Nanobody substitutions against a bacterial DUF4143 domain-containing protein

The target, a DUF4143 domain-containing protein or one domain of it, had this sequence: MLIQSLEVSGSDIVADNPYFQRSTTRKHGCQIDYLVQTKGWNLFVCEFKFNRRMIGIEIISEMTEKLKNFSAPKGFAKIPILFHLGEVSSGVHDANYFYKIIDIGDYLEDTVNHKN

The starting nanobody had this sequence: QVQLQESGGGLVQAGGSLRLSCAASGNTFNIIRMGWYRQAPGKERELVASIVSEEFPSYADSVKGRFTISRDNAKNTVYLQMNSLKPEDTAVYYCAAGVMRFDFSTMKLSIKFDYWGQGTQVTVSS

The predicted pose of the binder on its target:
Amino acid sequence: MLIQSLEVSGSDIVADNPYFQRSTTRKHGCQIDYLVQTKGWNLFVCEFKFNRRMIGIEIISEMTEKLKNFSAPKGFAKIPILFHLGEVSSGVHDANYFYKIIDIGDYLEDTVNHKN
Amino acid sequence: QVQLQESGGGLVQAGGSLRLSCAASGNTFNIIRMGWYRQAPGKERELVASIVSEEFPSYADSVKGRFTISRDNAKNTVYLQMNSLKPEDTAVYYCAAGVMRFDFSTMKLSIKFDYWGQGTQVTVSS
Repeated sequence: MLIQSLEVSGSDIVADNPYFQRSTTRKHGCQIDYLVQTKGWNLFVCEFKFNRRMIGIEIISEMTEKLKNFSAPKGFAKIPILFHLGEVSSGVHDANYFYKIIDIGDYLEDTVNHKN
Repeated sequence: QVQLQESGGGLVQAGGSLRLSCAASGNTFNIIRMGWYRQAPGKERELVASIVSEEFPSYADSVKGRFTISRDNAKNTVYLQMNSLKPEDTAVYYCAAGVMRFDFSTMKLSIKFDYWGQGTQVTVSS
């Protein structure tokens, strides 16, 4: 279960949506692919990468910049999550930057393989 | 808040080709997955093909090598190219779209097909 993979109870989830932040004179805008807010002042900031090309270490600098630009409410932790299809390099895993790196194949419902 | 409209169905002779299109409108920015189901008379509805983003298609065994799914995210449109059509491909074809969402009834996040078109008839004559 994805919620258990994030180590939170489903009853603790307050909101889950794509998120868009407009640019301002003081801050760059950003787009968050999926944002999960919990009762414990945590925001799981989810990045989706669905590429045949290997996901390399560059994702960490890209995500770091996105988190810098993302304006979270005061007191909230911004916790990076990577969801992927396609290969993730060992460098990304070994950096221990993402709280979780999740292959979304396990969360697809209604597959071409029938009823189990 | 997503509407799906299929087009491109019709009558075709066996061995022929058709291209189905499905345009999504409304709040489309969070669509992760699109796909095509079909239902022939007297049969269960079956998933024929699906695609995540533009790069990860999947196909039912019965259509592999004959059907190609593709998706243009900029146009919010998914296509099904159907070649070498057989009479057994005759069915109503339904477009479907899925988002990642938390389902409080199952207490899990998932990507399932939440939105459906009205269907388009494909008839393959011998």

The nanobody began on a largely hydrophobic surface. Its CDR1 and CDR2 loops met around the target's Phe50, while CDR3 reached the target's Phe48, Phe83 and Ile104 to Asp110. Numbering is sequential along each chain and follows no antibody scheme. All structures and binding effects here were computed, not measured. Each variant was compared with the template, the best design up to that point.

The first variant changed the binder's arginine 33 to asparagine in CDR1 and leucine 109 to arginine in CDR3, and computed binding went down sharply. Arg33 had rested against the target's Leu108 and hydrogen-bonded to the backbone of its Glu109 and Asp110, a reach that asparagine probably could not match. Binder Leu109 had only grazed the target's Tyr107. The variant could not be placed reliably.

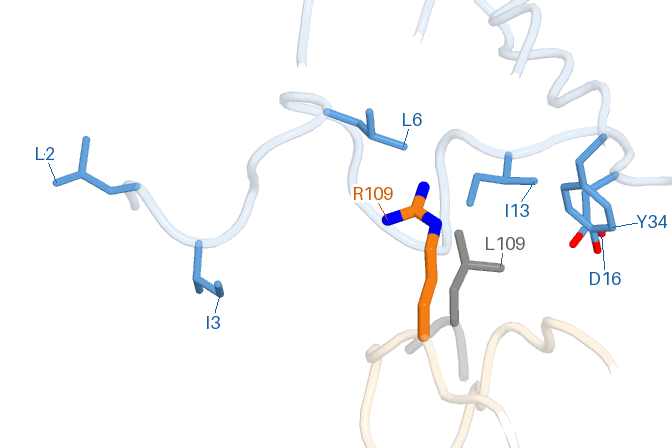
Leucine 109 to arginine, with the old side chain gray, the new one orange, and target residues including Ile13, Asp16 and Tyr34 blue. Here and below, any dashes link polar atoms that lie close in one sampled model; the text goes by what most predictions agree on, which may be fewer bonds.

Changing asparagine 30 to arginine and arginine 33 to isoleucine in CDR1, glutamate 55 to glutamine in CDR2 and isoleucine 111 to leucine in CDR3 was predicted to diminish binding greatly. No dependable model emerged. Isoleucine could not supply Arg33's side-chain hydrogen bonds, and leucine may have fitted less well against the target's Ile104 and Leu108.

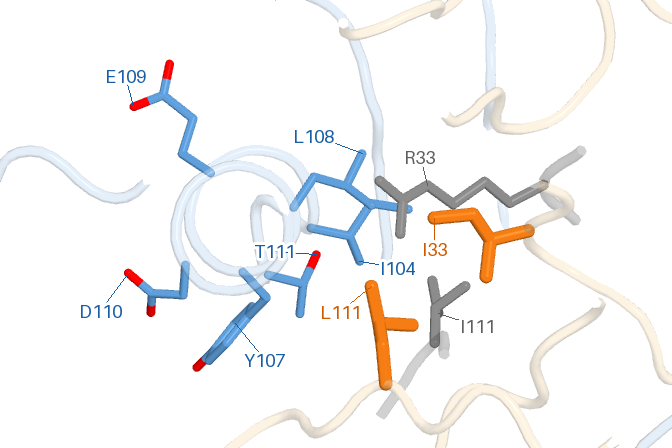
Isoleucine 111 to leucine and arginine 33 to isoleucine, with the target's Ile104, Leu108 and Glu109.

With valine 52 to isoleucine in CDR2, and arginine 101 to lysine, phenylalanine 104 to tryptophan and phenylalanine 113 to leucine in CDR3, predicted affinity decreased steeply. Val52 had nestled among the target's Phe50, Leu85 and Leu108, where extra bulk might crowd. With the variant's placement uncertain, however, the contacts did not explain such a loss from conservative substitutions.

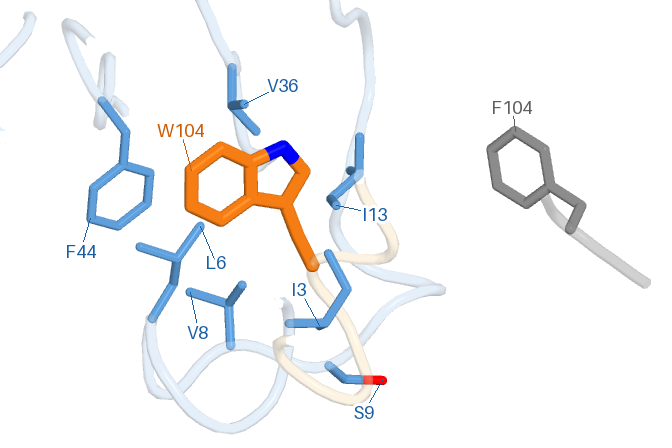
Phenylalanine 104 to tryptophan, overlaid on the template's pose, with the target's Val8, Ile13 and Phe44.

A variant combining arginine 33 to glutamine with phenylalanine 102 to arginine, methionine 107 to lysine and leucine 109 to alanine in CDR3 was predicted to bind far worse. Its position was unresolved. The CDR3 residues had made little contact, but charging that hydrophobic loop while removing Arg33 may have been costly.

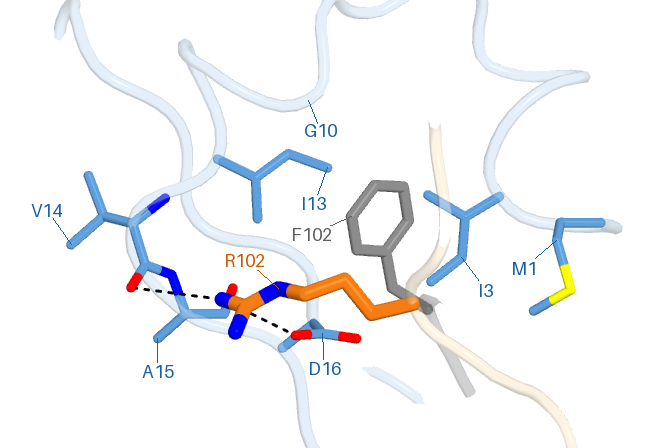
Phenylalanine 102 to arginine, with the target's Ile13, Val14 and Asp16.

Glutamate 55 to isoleucine in CDR2, together with methionine 107 to phenylalanine in CDR3, was predicted to boost binding. Met107 had lacked a steady partner, whereas Phe107 lay against the target's Phe44, Tyr99 and Lys100. Ile55 traded the target's Asn51 for Phe50 and kept its backbone hydrogen bond to the target's Arg52. The nanobody shifted, and its Arg33 lost the bonds to the target's backbone. Both substitutions plausibly added hydrophobic burial, though neither was tested alone. This became the template.

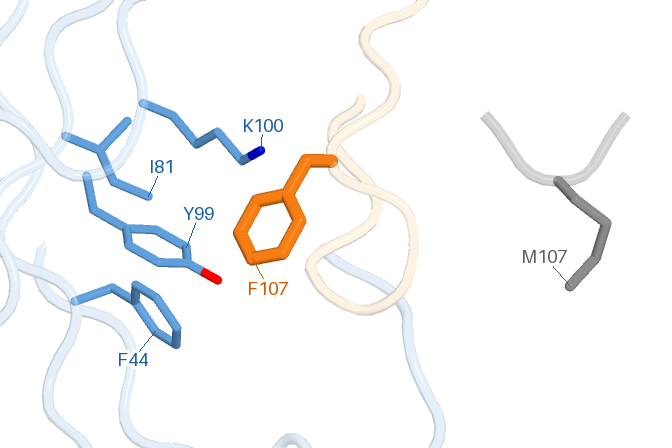
Methionine 107 to phenylalanine, with the old binder overlaid on the new pose beside the target's Phe44, Ile81, Tyr99 and Lys100.

When valine 99 to arginine and methionine 100 to phenylalanine were added in CDR3, computed binding went down a long way. Arg99, like the valine, found no lasting partner. Met100 had contacted the target's Leu6, Phe48 and Ile104 and bonded backbone to backbone with its Glu7. In a shifted pose, Phe100 met the target's Tyr34, Phe48 and Phe83, and binder Arg101 lost its salt bridge to Glu7. Disengagement from that target strand was a likely cost.

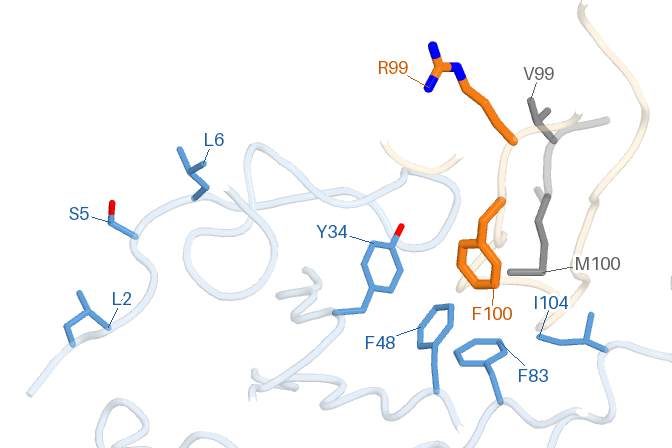
Methionine 100 to phenylalanine and valine 99 to arginine, with the target's Leu6, Tyr34, Phe48 and Phe83.

Predicted affinity decreased with arginine 33 to isoleucine, arginine 101 to asparagine, and the reversions isoleucine 55 to glutamate and phenylalanine 107 to methionine. The pose moved, although Ile33 still touched the target's Leu108. Asn101 could not retain the salt bridge to the target's Glu7, Glu55 left the target's Phe50, and Met107 no longer reached its Phe44. Any of these losses could have contributed.

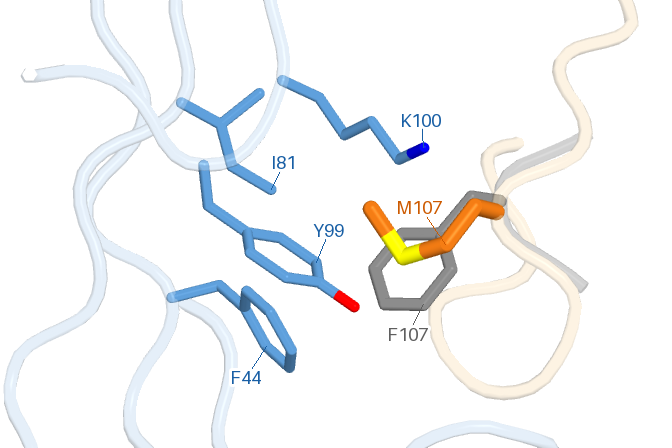
Phenylalanine 107 to methionine, with the target's Phe44, Ile81, Tyr99 and Lys100.

Isoleucine 32 to tyrosine in CDR1, tyrosine 59 to isoleucine in CDR2, and arginine 101 to tyrosine and isoleucine 111 to valine in CDR3 were together predicted to diminish binding severely. No trustworthy arrangement was found. Tyr101 lacked the charge to pair with the target's Glu7, and Tyr32 may have been too large beside the target's Phe50.

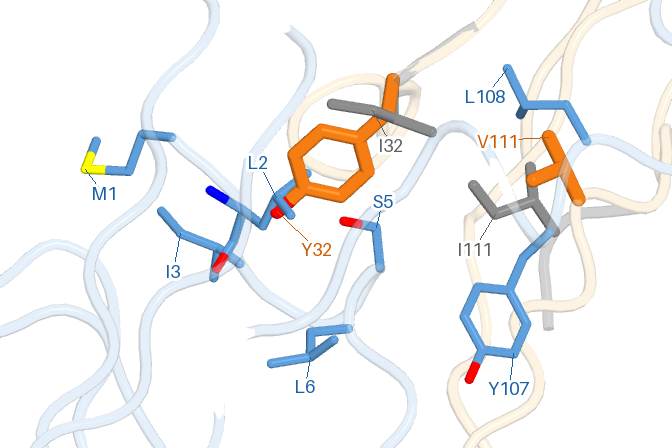
Isoleucine 32 to tyrosine and isoleucine 111 to valine, overlaid on the template's pose, with the target's Met1, Tyr107 and Leu108.

Valine 99 to arginine and methionine 100 to phenylalanine returned, now with phenylalanine 29 to serine in CDR1 and tyrosine 59 to tryptophan in CDR2, and predicted affinity increased. In the new pose, Arg99 formed a salt bridge with the target's Glu7. Phe100 kept the backbone bond to that residue while lying against the target's Leu6, Phe48 and Phe83. Ser29 hydrogen-bonded to the target's Ser5, which the phenylalanine had only brushed, and Trp59 made no steady contact. The CDR3 pair thus seemed to depend on its companions, perhaps because the small serine let the nanobody settle against the strand. This variant became the template.

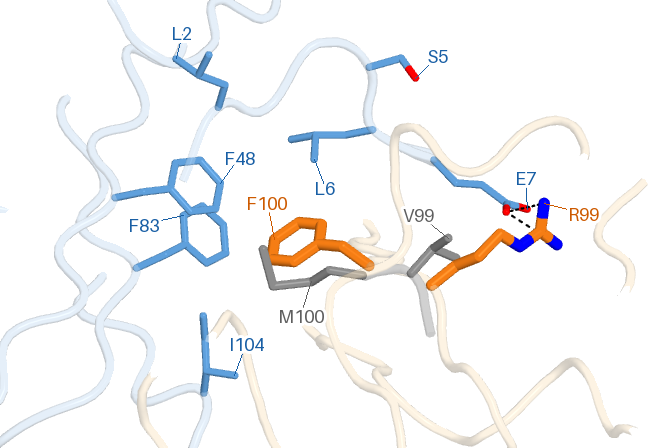
Methionine 100 to phenylalanine and valine 99 to arginine, with the target's Leu6, Glu7, Phe48 and Phe83.

Computed binding went down heavily with isoleucine 32 to proline and arginine 33 to proline in CDR1, plus aspartate 103 to serine and phenylalanine 107 to tyrosine in CDR3. The complex could not be modelled with confidence. Consecutive prolines may have distorted a loop that touched the target's Met1, Phe50 and Leu108, and Tyr107 brought a hydroxyl to the binder's largely nonpolar contact with target Phe44 and Ile81.

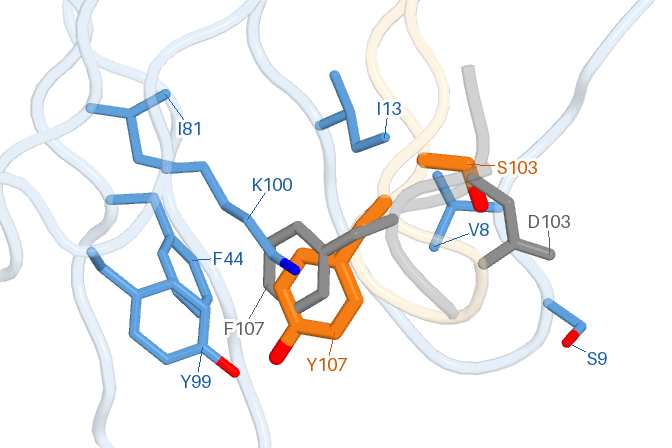
Phenylalanine 107 to tyrosine and aspartate 103 to serine, with the target's Ser9, Phe44, Ile81 and Tyr99.

The variant carrying serine 29 to aspartate in CDR1, with phenylalanine 102 to tyrosine, aspartate 103 to isoleucine and leucine 109 to tyrosine in CDR3, was predicted to bind much worse. Binder Phe102 had sat on the target's Phe83 and Ile102, and binder Leu109 among the target's Ile102, Ile104 and Tyr107. Larger, more polar side chains probably suited neither spot, though no reliable structure showed this.

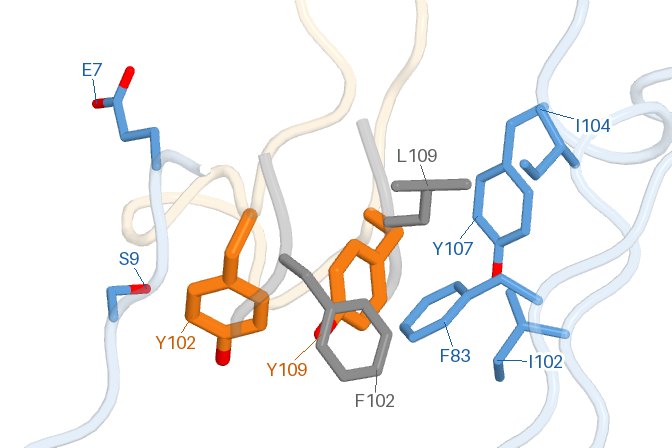
Phenylalanine 102 to tyrosine and leucine 109 to tyrosine, overlaid on the template's pose, with the target's Phe83, Ile102, Ile104 and Tyr107.

Isoleucine 55 to methionine in CDR2, with phenylalanine 100 to tryptophan, phenylalanine 102 to serine and aspartate 103 to histidine in CDR3, brought a large decrease in predicted affinity. The binding mode was left undefined. Both phenylalanines had leaned on the target's Phe83 and bonded through their backbones to its Glu7, so enlarging one and shrinking the other may have unsettled the pairing.

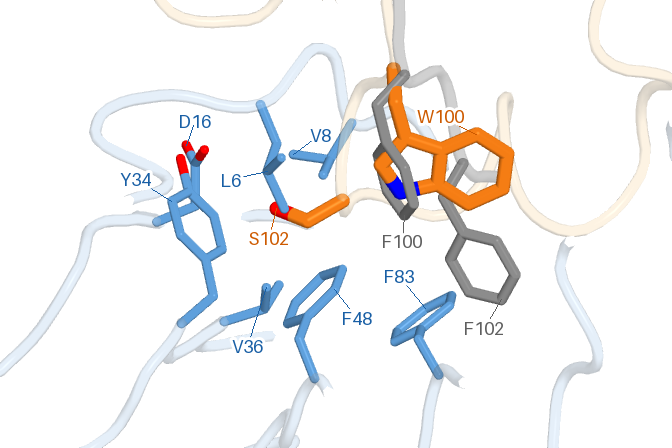
Phenylalanine 100 to tryptophan and phenylalanine 102 to serine, overlaid on the template's pose, with the target's Leu6, Phe48 and Phe83.

Serine 29 to threonine in CDR1 and phenylalanine 107 to leucine in CDR3 were predicted to diminish binding drastically. The nanobody shifted, and Thr29 left the target's Ser5 for its Asn17 and Pro18. Leu107 merely skimmed the edge of the patch the ring had covered, and both Arg99 and Phe100 lost their bonds to the target's Glu7.

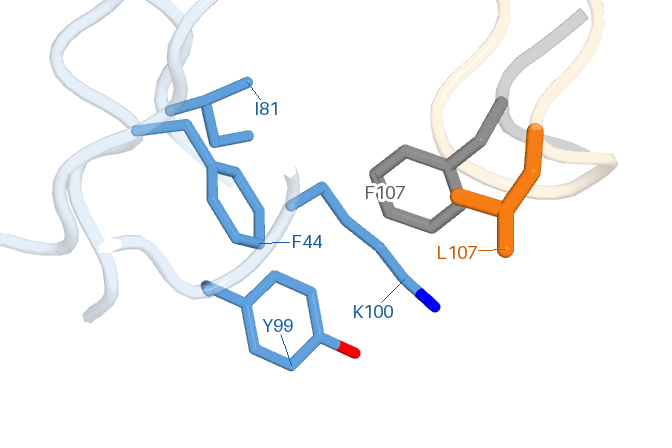
Phenylalanine 107 to leucine, with the target's Phe44, Ile81, Tyr99 and Lys100.

With isoleucine 32 to phenylalanine in CDR1, and arginine 101 to tyrosine, phenylalanine 107 to leucine and isoleucine 111 to leucine in CDR3, computed binding went down markedly. Tyr101 and Leu111 kept their partners, but Leu107 retained only the target's Tyr99, again suggesting that leucine was too small. Phe32 touched the target's Phe50 and may have displaced binder Ser53 and Ile55, which both lost that contact.

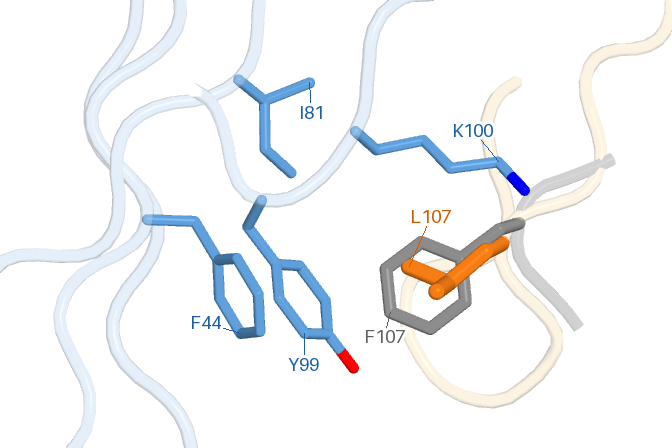
Phenylalanine 107 to leucine, with the target's Phe44, Ile81, Tyr99 and Lys100.

A variant with arginine 99 to lysine, arginine 101 to lysine, aspartate 103 to asparagine and leucine 109 to glutamate, all in CDR3, was predicted to bind far worse. It had no well-defined placement. The lysines preserved the charge near the target's Glu7, so the likelier problem was a carboxylate introduced beside the target's Ile102 and Ile104.

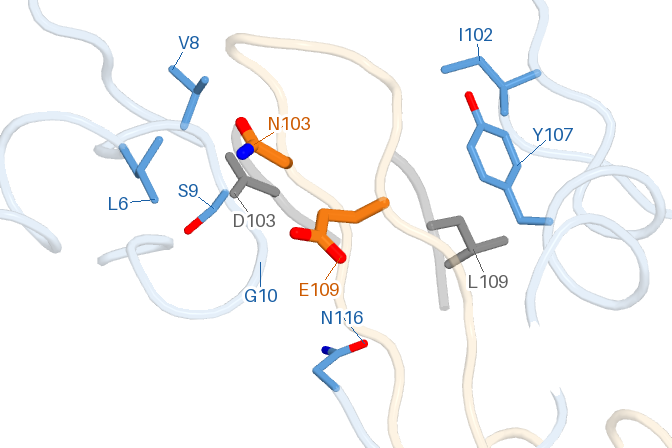
Leucine 109 to glutamate and aspartate 103 to asparagine, with the target's Ser9, Ile102 and Tyr107.

The best design carried Ser29, Ile55, Trp59, Arg99, Phe100 and Phe107. It was predicted to bind far better than the start, with moderate confidence in its modelled interface. Its sequence was: QVQLQESGGGLVQAGGSLRLSCAASGNTSNIIRMGWYRQAPGKERELVASIVSEIFPSWADSVKGRFTISRDNAKNTVYLQMNSLKPEDTAVYYCAAGRFRFDFSTFKLSIKFDYWGQGTQVTVSS

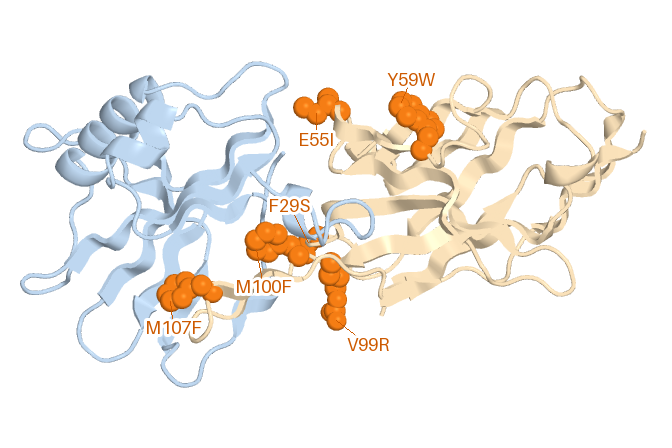
The whole final complex, with the target pale blue, the binder pale orange, and side chains that differ from the start as orange spheres.

The predictions favored a CDR3 that paired its backbone with the target's Glu7 and Ser9 and laid phenylalanines across the neighboring hydrophobic surface. Binder Phe100 and Phe102 shared the target's Phe83, binder Phe104 covered its Val8, Val36, Phe44, Cys46 and Ile81, and binder Phe107 reached its Phe44, Ile81, Tyr99 and Lys100. Aliphatic side chains suited binder positions 109 and 111 against the target's Ile104 to Leu108 stretch, and positions 32 and 55 around its Phe50, alongside binder Phe56. Binder Arg99 appeared useful against the target's Glu7 when accompanied by Ser29 and Trp59.

The predictions disfavored shrinking binder Phe107, putting polar or charged groups at binder positions 102 and 109, adding bulk or proline at 32, and replacing Arg33. Because substitutions always came in groups, each of these preferences remained an inference.